A minibinder against a Ferrovibrio PAS domain-containing protein

Target sequence: MQIAERTVDTEWPETLPVPLERFLAYWQGLRQQAGRLPRRREIDPLEIPRGLLPGIGIFDWLPQTGGAIRIRYRLLGDNHTRAIQRNLSGCYFDDVHAPDTVAALLAEYAGILASGEPAYVRRATPLPNHEFAVFQRIIAPLLDDQDQPRHLIGYWLWENLDNEPRYRSAI

Starting binder: MDEFREEIKEAIREVVEEYDDFDDVWIAAFMVFPRLGGIFRDYVAENTDAEPGSDEFEDIVEELQRELKPEMLEWIEELLEEKNQ

Predicted starting complex, target first:
């Protein structure tokens, strides 16, 4: 079966799905309280709104010698592994995505870090044979401990899952 | 409560020992805390009358997690130090 190429939609919907709205409000609240972008260390997994933690992803933005950038999936909540049937935590983008996909994601994430503003996307997972795993997500920038924009956090709402929380100590 | 704390600490140990690349307590907490949810919920179900899945039940779980958070962070830090010796 030929899977039709999916449209990447970056336009914010008029009404955000509730989990995305709650994630955005959490991040905006931290920014408002701090008077600057939140630091990675200020993201408390126990304060993330109830039920969202399995859909969270955190990313490292890693300047390399010579000016190139690598992005790393620093950690991904369990919904990501369930949705795509592959655990990408710890992986670098350039080790798992095609070069054109890496370039597009680098440009998008650079834009988020440079603007200091969250970005919305709806799309299929950009991996071969994973077009069935469609998500909506918001990604927002974070500072490191030296106040440089070197991390990102996002929430993924997977359209191929029910997104109910799952805990590893529960079956 | 002492048995519950011991169960939490052992679960933290298992996660800390499973991963090699934790570079700070807060990253480790993101990997650890989601793994503890069932332990907290089982404890609350056994020790309160709140209906599992209700807002009241989840509020009790959240309050217990916040109460233990300083201890859990301290345990994570200790276990990371032991691992890195």
């Amino acid at each position: 079966m030929q899977i039709a190429e999916r449209t990447v939609d970056t336009e914010w919907p008029e009404t955000l799905p509730v989990p995305l709205e709650r994630f955005l409000a959490y991040w905006q609240g931290l920014r408002q309280q701090a008077g600057r972008l939140p630091r990675r260390r200020e993201i408390d997994p126990l304060e993330i709104p109830r039920g969202l933690l399995p859909g969270i992803g955190i990313f490292d933005w890693l300047p390399q010698t010579g000016g190139a950038i690598r992005i790393r999936y620093r950690l991904l909540g369990d919904n990501h592994t369930r949705a795509i049937q592959r655990n990408l935590s710890g992986c670098y983008f350039d080790d798992v995505h095609a070069p054109d996909t890496v370039a597009a994601l680098l440009a998008e994430y650079a834009g988020i870090l440079a603007s200091g503003e969250p970005a919305y996307v709806r799309r299929a997972t950009p991996l071969p044979n994973h077009e069935f795993a469609v998500f909506q997500r918001i990604i927002a920038p974070l500072l490191d401990d030296q106040d440089q924009p070197r991390h990102l956090i996002g929430y993924w709402l997977w359209e191929n899952l029910d997104n109910e929380p799952r805990y590893r100590s529960a079956i | 409560m002492d048995e519950f704390r011991e169960e939490i600490k052992e679960a933290i140990r298992e996660v800390v020992e499973e991963y090699d690349d934790f570079d700070d307590v807060w990253i480790a907490a993101f990997m650890v805390f989601p793994r503890l949810g069932g332990i907290f919920r089982d404890y609350v179900a056994e020790n309160t009358d709140a209906e599992p899945g209700s807002d009241e039940f989840e509020d009790i779980v959240e309050e217990l997690q916040r109460e233990l958070k300083p201890e859990m962070l301290e345990w994570i830090e200790e276990l990371l130090e032991e691992k890195n010796q």

The site on this PAS domain-containing protein combines hydrophobic side chains (Pro45, Leu46, Leu53, Leu75, Tyr167) with basic ones (Arg40, Arg41, Arg50, Arg74) and acidic ones (Asp44, Asp78). The 85-residue binder starts with its second helix across the site and its fourth beside target Leu46 and Arg50. All structures and outcomes here are predicted by a model, and none is measured.

Mutations are always in the binder. Each design is made from and compared with the parent, the best design so far.

1. Loop residue Tyr19, with no stable contact, goes to Arg, and Asp59, salt-bridged to target Arg50 from helix 4, to Ser. The prediction is level with the parent. In a shifted pose, Arg19 pairs with target Asp78 and hydrogen-bonds to Ser89, while binder Ser59 and Asp21 lose their bridges to target Arg50 and Arg74. Gains and losses may cancel.

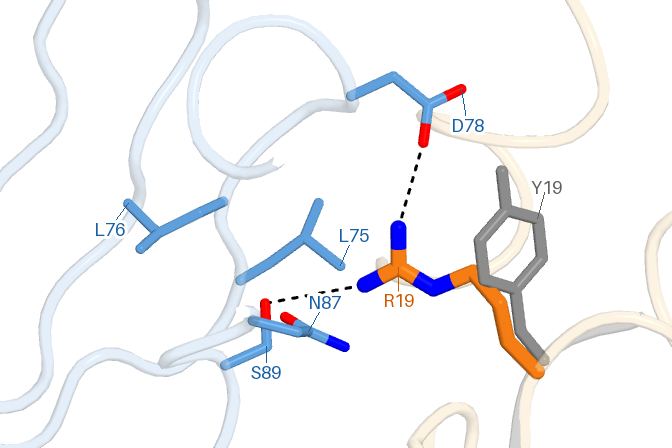
Tyr19 to Arg near target Asp78 and Ser89, with the old binder overlaid on the new pose (old side chain gray, new orange, target residues blue). Dashes in these pictures mark polar contacts in a single prediction; the text goes by what most predictions agree on, which may be fewer bonds.

2. Ile27, which lies against target Arg40 and Arg74 from helix 2, becomes Arg, and Asp55, grazing target Arg50 from helix 4, becomes Tyr. This is a much poorer predicted binder, with no reliable pose. Repulsion between Arg27 and the target arginines is plausible, though Tyr55 may contribute.

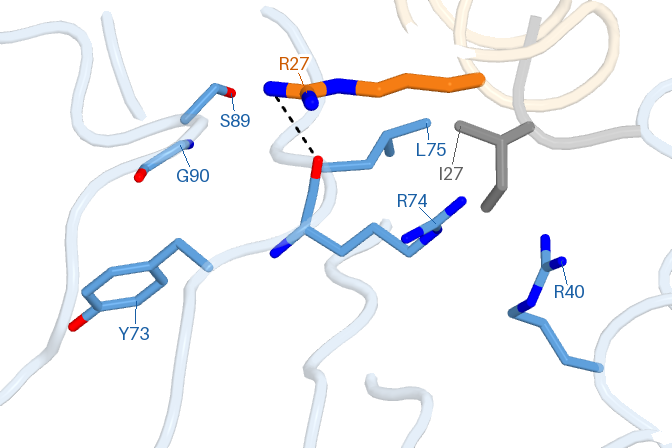
Ile27 to Arg, with target Arg40, Arg74 and Leu75.

3. The mutations are Asp21 to Glu, Phe30 to Asp and Arg41 to Lys. In the parent, loop residue Asp21 pairs with target Arg72 and Arg74, Phe30 of helix 2 nestles among target Ile43, Pro45, Ile48, Leu53, Ile58 and Leu75, and Arg41 of helix 3 touches target Tyr167. The design comes out far behind in the prediction and cannot be placed confidently. Burying a carboxylate in that hydrophobic patch is the likeliest cost.

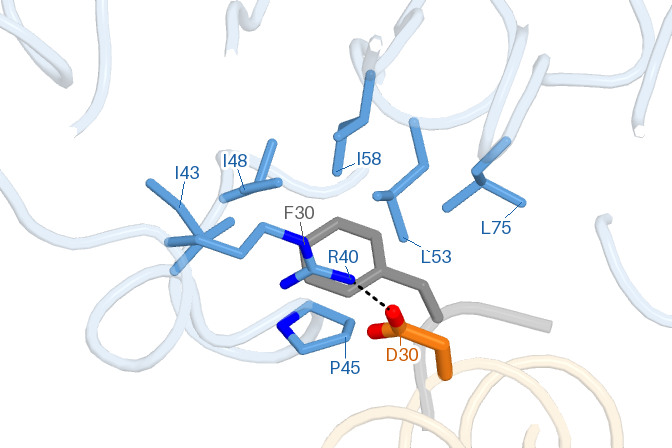
Phe30 to Asp among target Ile43, Pro45, Leu53 and Leu75.

4. Phe30 leaves the same patch to a Leu, and Arg35, an unengaged loop residue, becomes Tyr. Predicted binding is about unchanged. Leu30 keeps only target Ile43 and Pro45, while Tyr35 and binder Glu14 both reach target Arg168. The ring seems dispensable, although the added contacts may mask a loss.

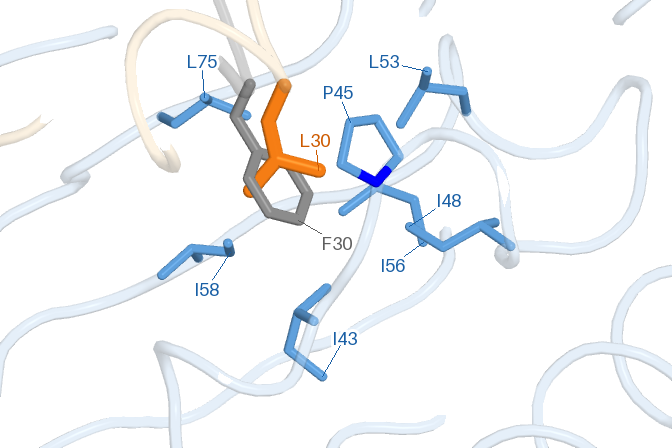
Phe30 to Leu, with target Ile43, Pro45 and Leu53.

5. Asp21, which pairs with target Arg72 and Arg74 and bonds to the Arg74 backbone, goes to Asn, and Asp59, partner of target Arg50, to Glu. The design holds even in the prediction. The pose moves, Asn21 only brushes the target, and Glu59 has no lasting partner. These salt bridges appear expendable in this parent.

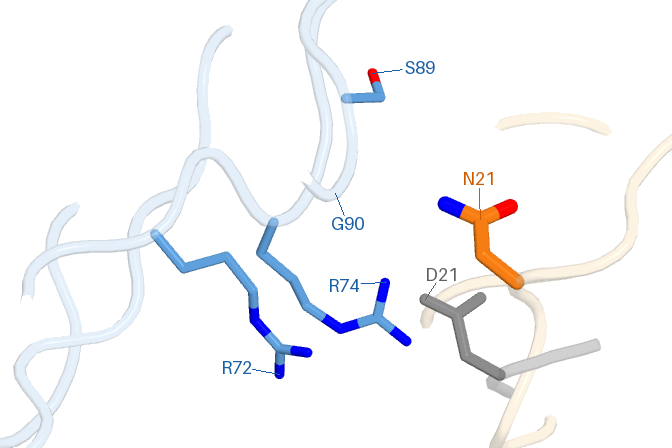
Asp21 to Asn beside target Arg72 and Arg74.

6. Phe30, in the hydrophobic patch, becomes Ile. The unengaged loop residue Gly37 becomes Trp, as does Glu58, which rests on target Arg50 from helix 4. The result is a poorer predicted binder with an uncertain pose. Replacing a flexible glycine with a bulky ring could strain the loop, but the three effects cannot be separated.

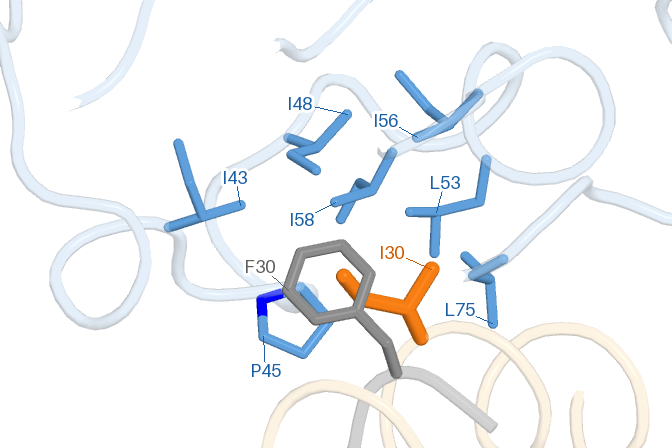
Phe30 to Ile, with target Pro45, Leu53 and Ile58.

7. Trp26, lying on target Arg41, Asp44 and Pro45 from helix 2, goes to Tyr, and Asn84, remote from the interface, to Arg. The prediction scarcely changes. Tyr26 retains only target Arg41 and Arg84 finds no partner, suggesting that a smaller aromatic suffices in this pose.

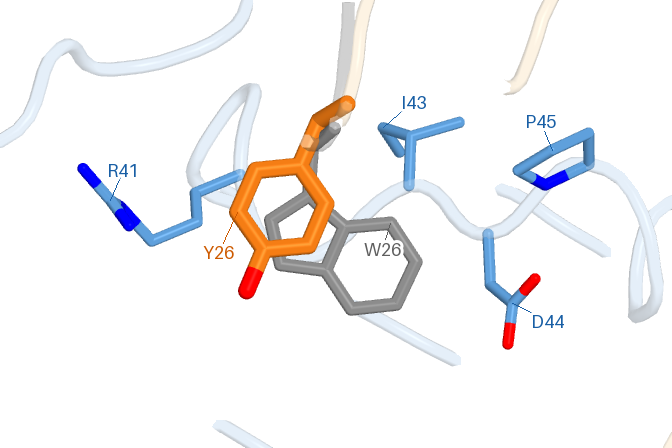
Trp26 to Tyr, with target Arg41, Asp44 and Pro45.

8. Met31, against target Leu75 in helix 2, becomes Tyr, and Asp59, paired with target Arg50, becomes Asn. This design also ties in the prediction, so the starting binder remains the parent. The pose shifts, Tyr31 still covers target Leu75, and Asn59 disengages. The ring apparently just substitutes for methionine.

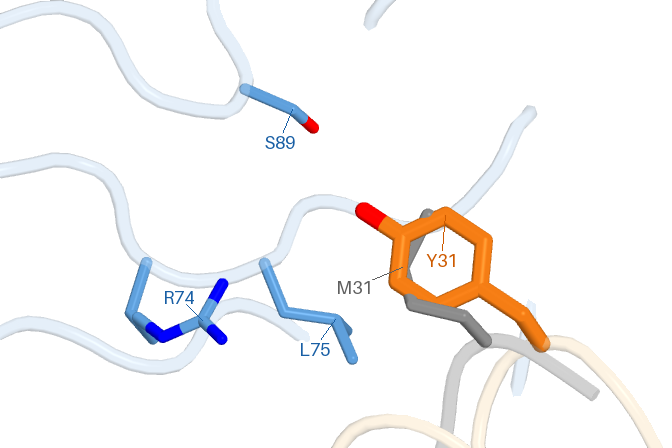
Met31 to Tyr, with target Arg74 and Leu75.

9. Met31, on target Leu75, goes to Glu, along with Leu36 to Tyr in a loop and Glu71 to Asp in helix 4, both without stable contacts. The design is a much better predicted binder and becomes the parent. The binder resettles, placing Glu31 against target Leu53, while Tyr36 and Asp71 stay unengaged. Binder Asp21 gains a bridge to target Arg40, and binder Asp23 trades target Arg74 for Arg41. The new pose may explain the gain, but no single mutation can be credited.

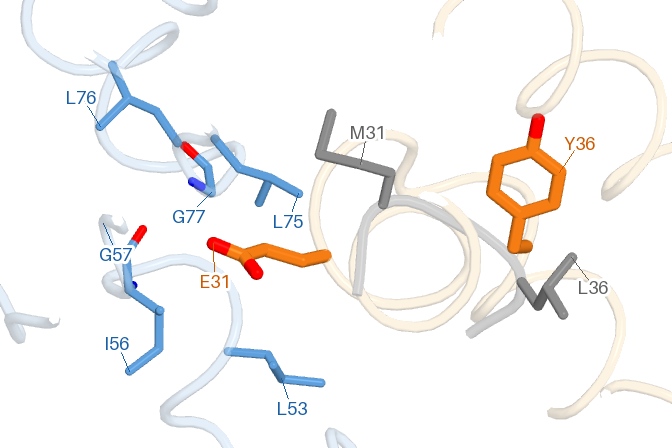
Met31 to Glu and Leu36 to Tyr, with target Leu53 and Leu75 and the old binder overlaid on the new pose.

10. Glu31, against target Leu53, becomes Gln, and Asp55, now bridged to target Arg50, becomes Glu. The design comes out ahead in the prediction, and both mutations are kept. Gln31 adds target Gly77 and a hydrogen bond to the Ile56 backbone, while Glu55 only grazes target Arg50. An amide can donate to a backbone carbonyl where a carboxylate cannot, which may be the advantage.

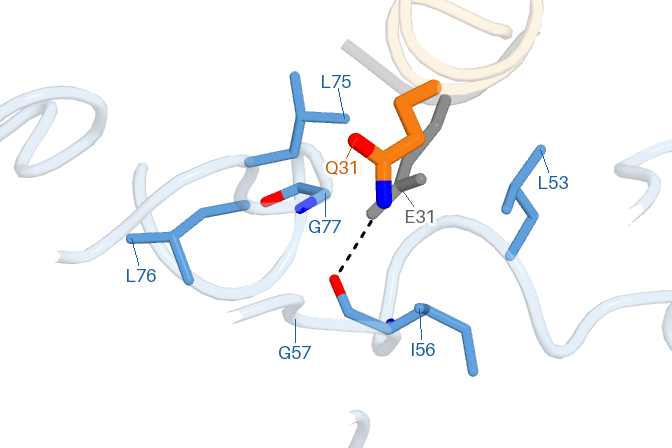
Glu31 to Gln, with target Leu53, Ile56 and Gly77.

11. Phe30, now on target Pro45, Leu46 and Leu53, goes to Tyr, and the unengaged loop residue Pro52 to Gly. This is a far poorer predicted binder. Tyr30 loses target Leu53, and Gly52 makes no stable contact. The hydroxyl may fit the nonpolar surface badly, or glycine may loosen the loop.

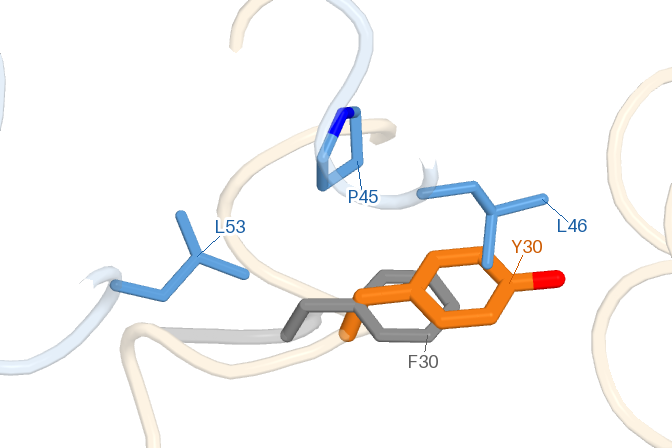
Phe30 to Tyr, with target Pro45, Leu46 and Leu53.

12. Phe30, on those same residues, becomes Val, and Val32, a helix 2 residue without a steady partner, becomes Arg. The design is a better predicted binder and takes over as parent. Val30 keeps the ring's partners, and Arg32 stays free. As the pose shifts, Gln31 loses its backbone bond, but binder Arg35 pairs with target Asp78, and binder Asp42 and Pro52 reach target Tyr167. A smaller side chain may permit this seating, although Arg32 could contribute.

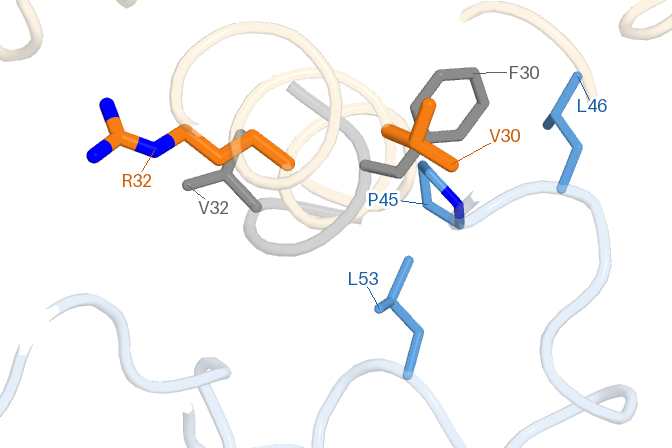
Phe30 to Val and Val32 to Arg, with target Pro45, Leu46 and Leu53.

13. The mutations are Asp24 to Gly, Gln31 to Arg and Phe57 to Met. Asp24 of helix 2 bridges target Arg40 and Arg74, Gln31 now hydrogen-bonds to target Asp78, and Phe57 of helix 4 touches target Tyr167. The design falls far behind in the prediction. Arg31 pairs with target Asp78, but Gly24 forms no bridges, and binder Met57, Asp42 and Pro52 all lose target Tyr167. Those losses probably outweigh the new pair.

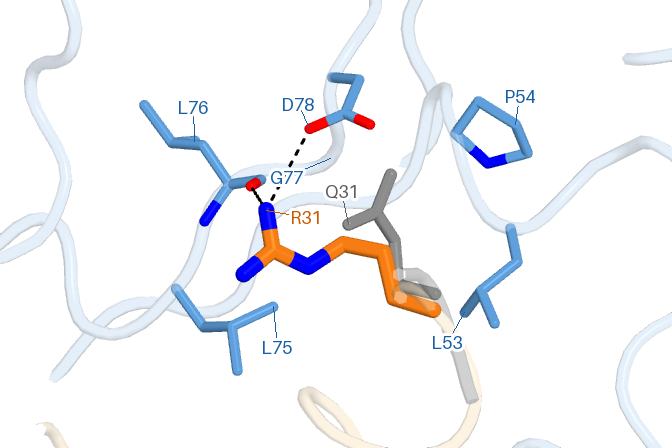
Gln31 to Arg, with target Leu53, Leu76 and Asp78.

14. Asp24, between target Arg40 and Arg74, goes to Gln. Ala45, brushing target Tyr167 from helix 3, goes to Met, and Glu55, now bridged to target Arg50, to Lys. A much poorer predicted binder results. Gln24 bonds to the target Arg74 backbone, Met45 grazes target Arg168, and Lys55 disengages. Although binder Asp23 picks up target Arg40 and Arg74, removing acids from so basic a surface is probably costly.

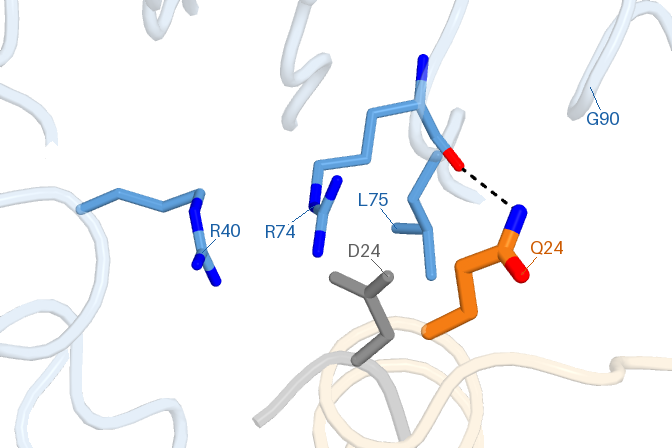
Asp24 to Gln, with target Arg40 and Arg74.

15. Tyr19, now resting on target Leu75, becomes His, and Asp21, paired with target Arg40 and Arg74, becomes Asn. The design comes out far behind in the prediction. Both new side chains make only glancing contact. Asn21 is tolerated in design 5, so either this pose depends more on the charge or losing the Tyr19 packing accounts for the difference.

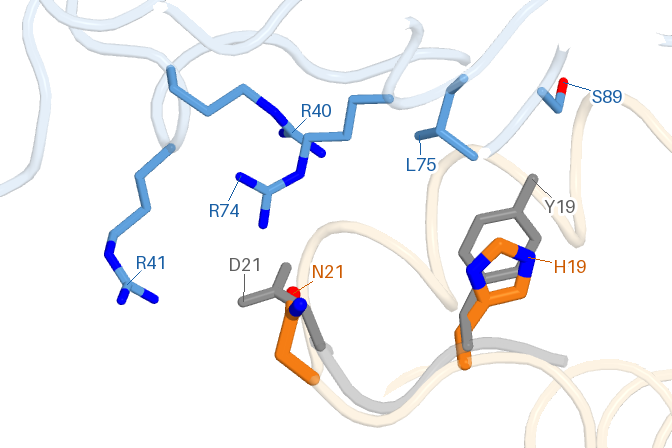
Asp21 to Asn and Tyr19 to His, with target Arg40, Arg74 and Leu75.

16. Arg41, on target Tyr167, goes to Val, and Asp59, bridged to target Arg50, to Glu. This is a much poorer predicted binder. Val41 touches target Tyr167 and Arg168, but binder Asp42 loses its hydrogen bond to that tyrosine. Binder Glu58 takes over the Arg50 bridge as Glu59 withdraws. Since Glu59 is tolerated in design 5, suspicion falls on Val41, though the parent differs.

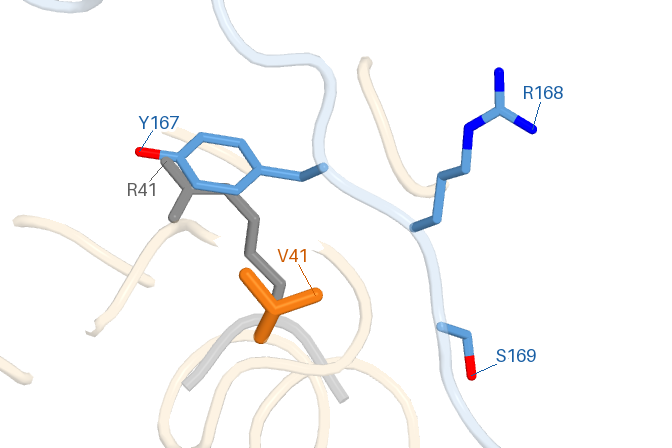
Arg41 to Val, with target Tyr167, Arg168 and Ser169.

17. Trp26, which hydrogen-bonds to target Asp44 and covers Pro45 and Leu46, becomes Tyr. Val30, on target Pro45, Leu46 and Leu53, reverts to Phe, and Glu55, paired with target Arg50, to Asp. The design comes out behind in the prediction. Tyr26 keeps the hydrogen bond but loses target Leu46, Phe30 misses target Leu53, and Asp55 barely reaches target Arg50. Several small losses may add up.

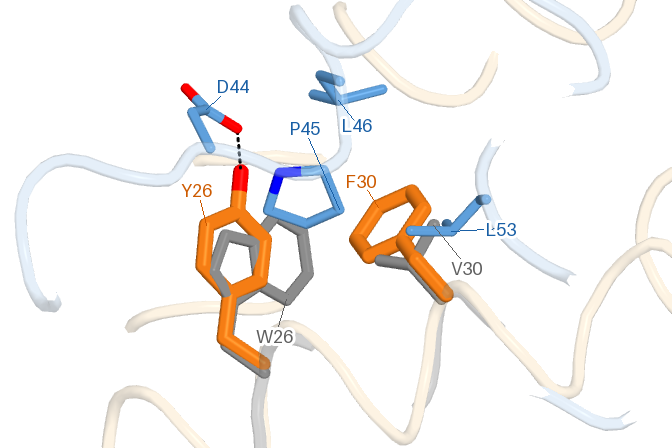
Trp26 to Tyr and Val30 to Phe, with target Asp44, Pro45, Leu46 and Leu53.

Design 12 is the best overall, far ahead of the start in the prediction and with a confidently modelled interface. It carries Phe30 to Val, Met31 to Gln, Val32 to Arg, Leu36 to Tyr, Asp55 to Glu and Glu71 to Asp.

Final binder: MDEFREEIKEAIREVVEEYDDFDDVWIAAVQRFPRYGGIFRDYVAENTDAEPGSEEFEDIVEELQRELKPDMLEWIEELLEEKNQ

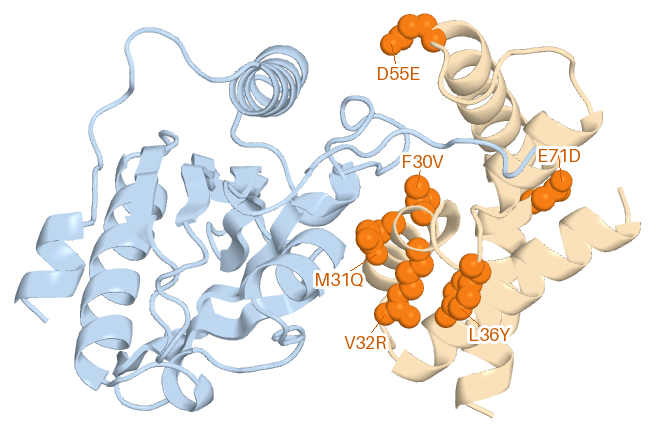
The final complex, with the target pale blue, the binder pale orange and side chains that differ from the start as orange spheres.

The predictions favor a hydrophobic core in binder helix 2, with Trp26, Ile27 and a compact Val30 spread over target Pro45, Leu46, Leu53 and Leu75. Beside it, they favor a neutral, polar Gln31 near target Asp78, and Tyr19 on target Leu75. Around the core, they favor acids at binder positions 21 and 24 for target Arg40 and Arg74, and an acidic helix 4 face for target Arg50. Binder Arg41, Asp42, Pro52 and Phe57 hold target Tyr167.

They disfavor a charge or hydroxyl at binder position 30, positive charge at 27 or 55 facing the target's arginines, and, in the final pose, loss of the acids at 21 and 24 or of the contacts around target Tyr167. Every design combines mutations, so these preferences for individual positions remain inferences.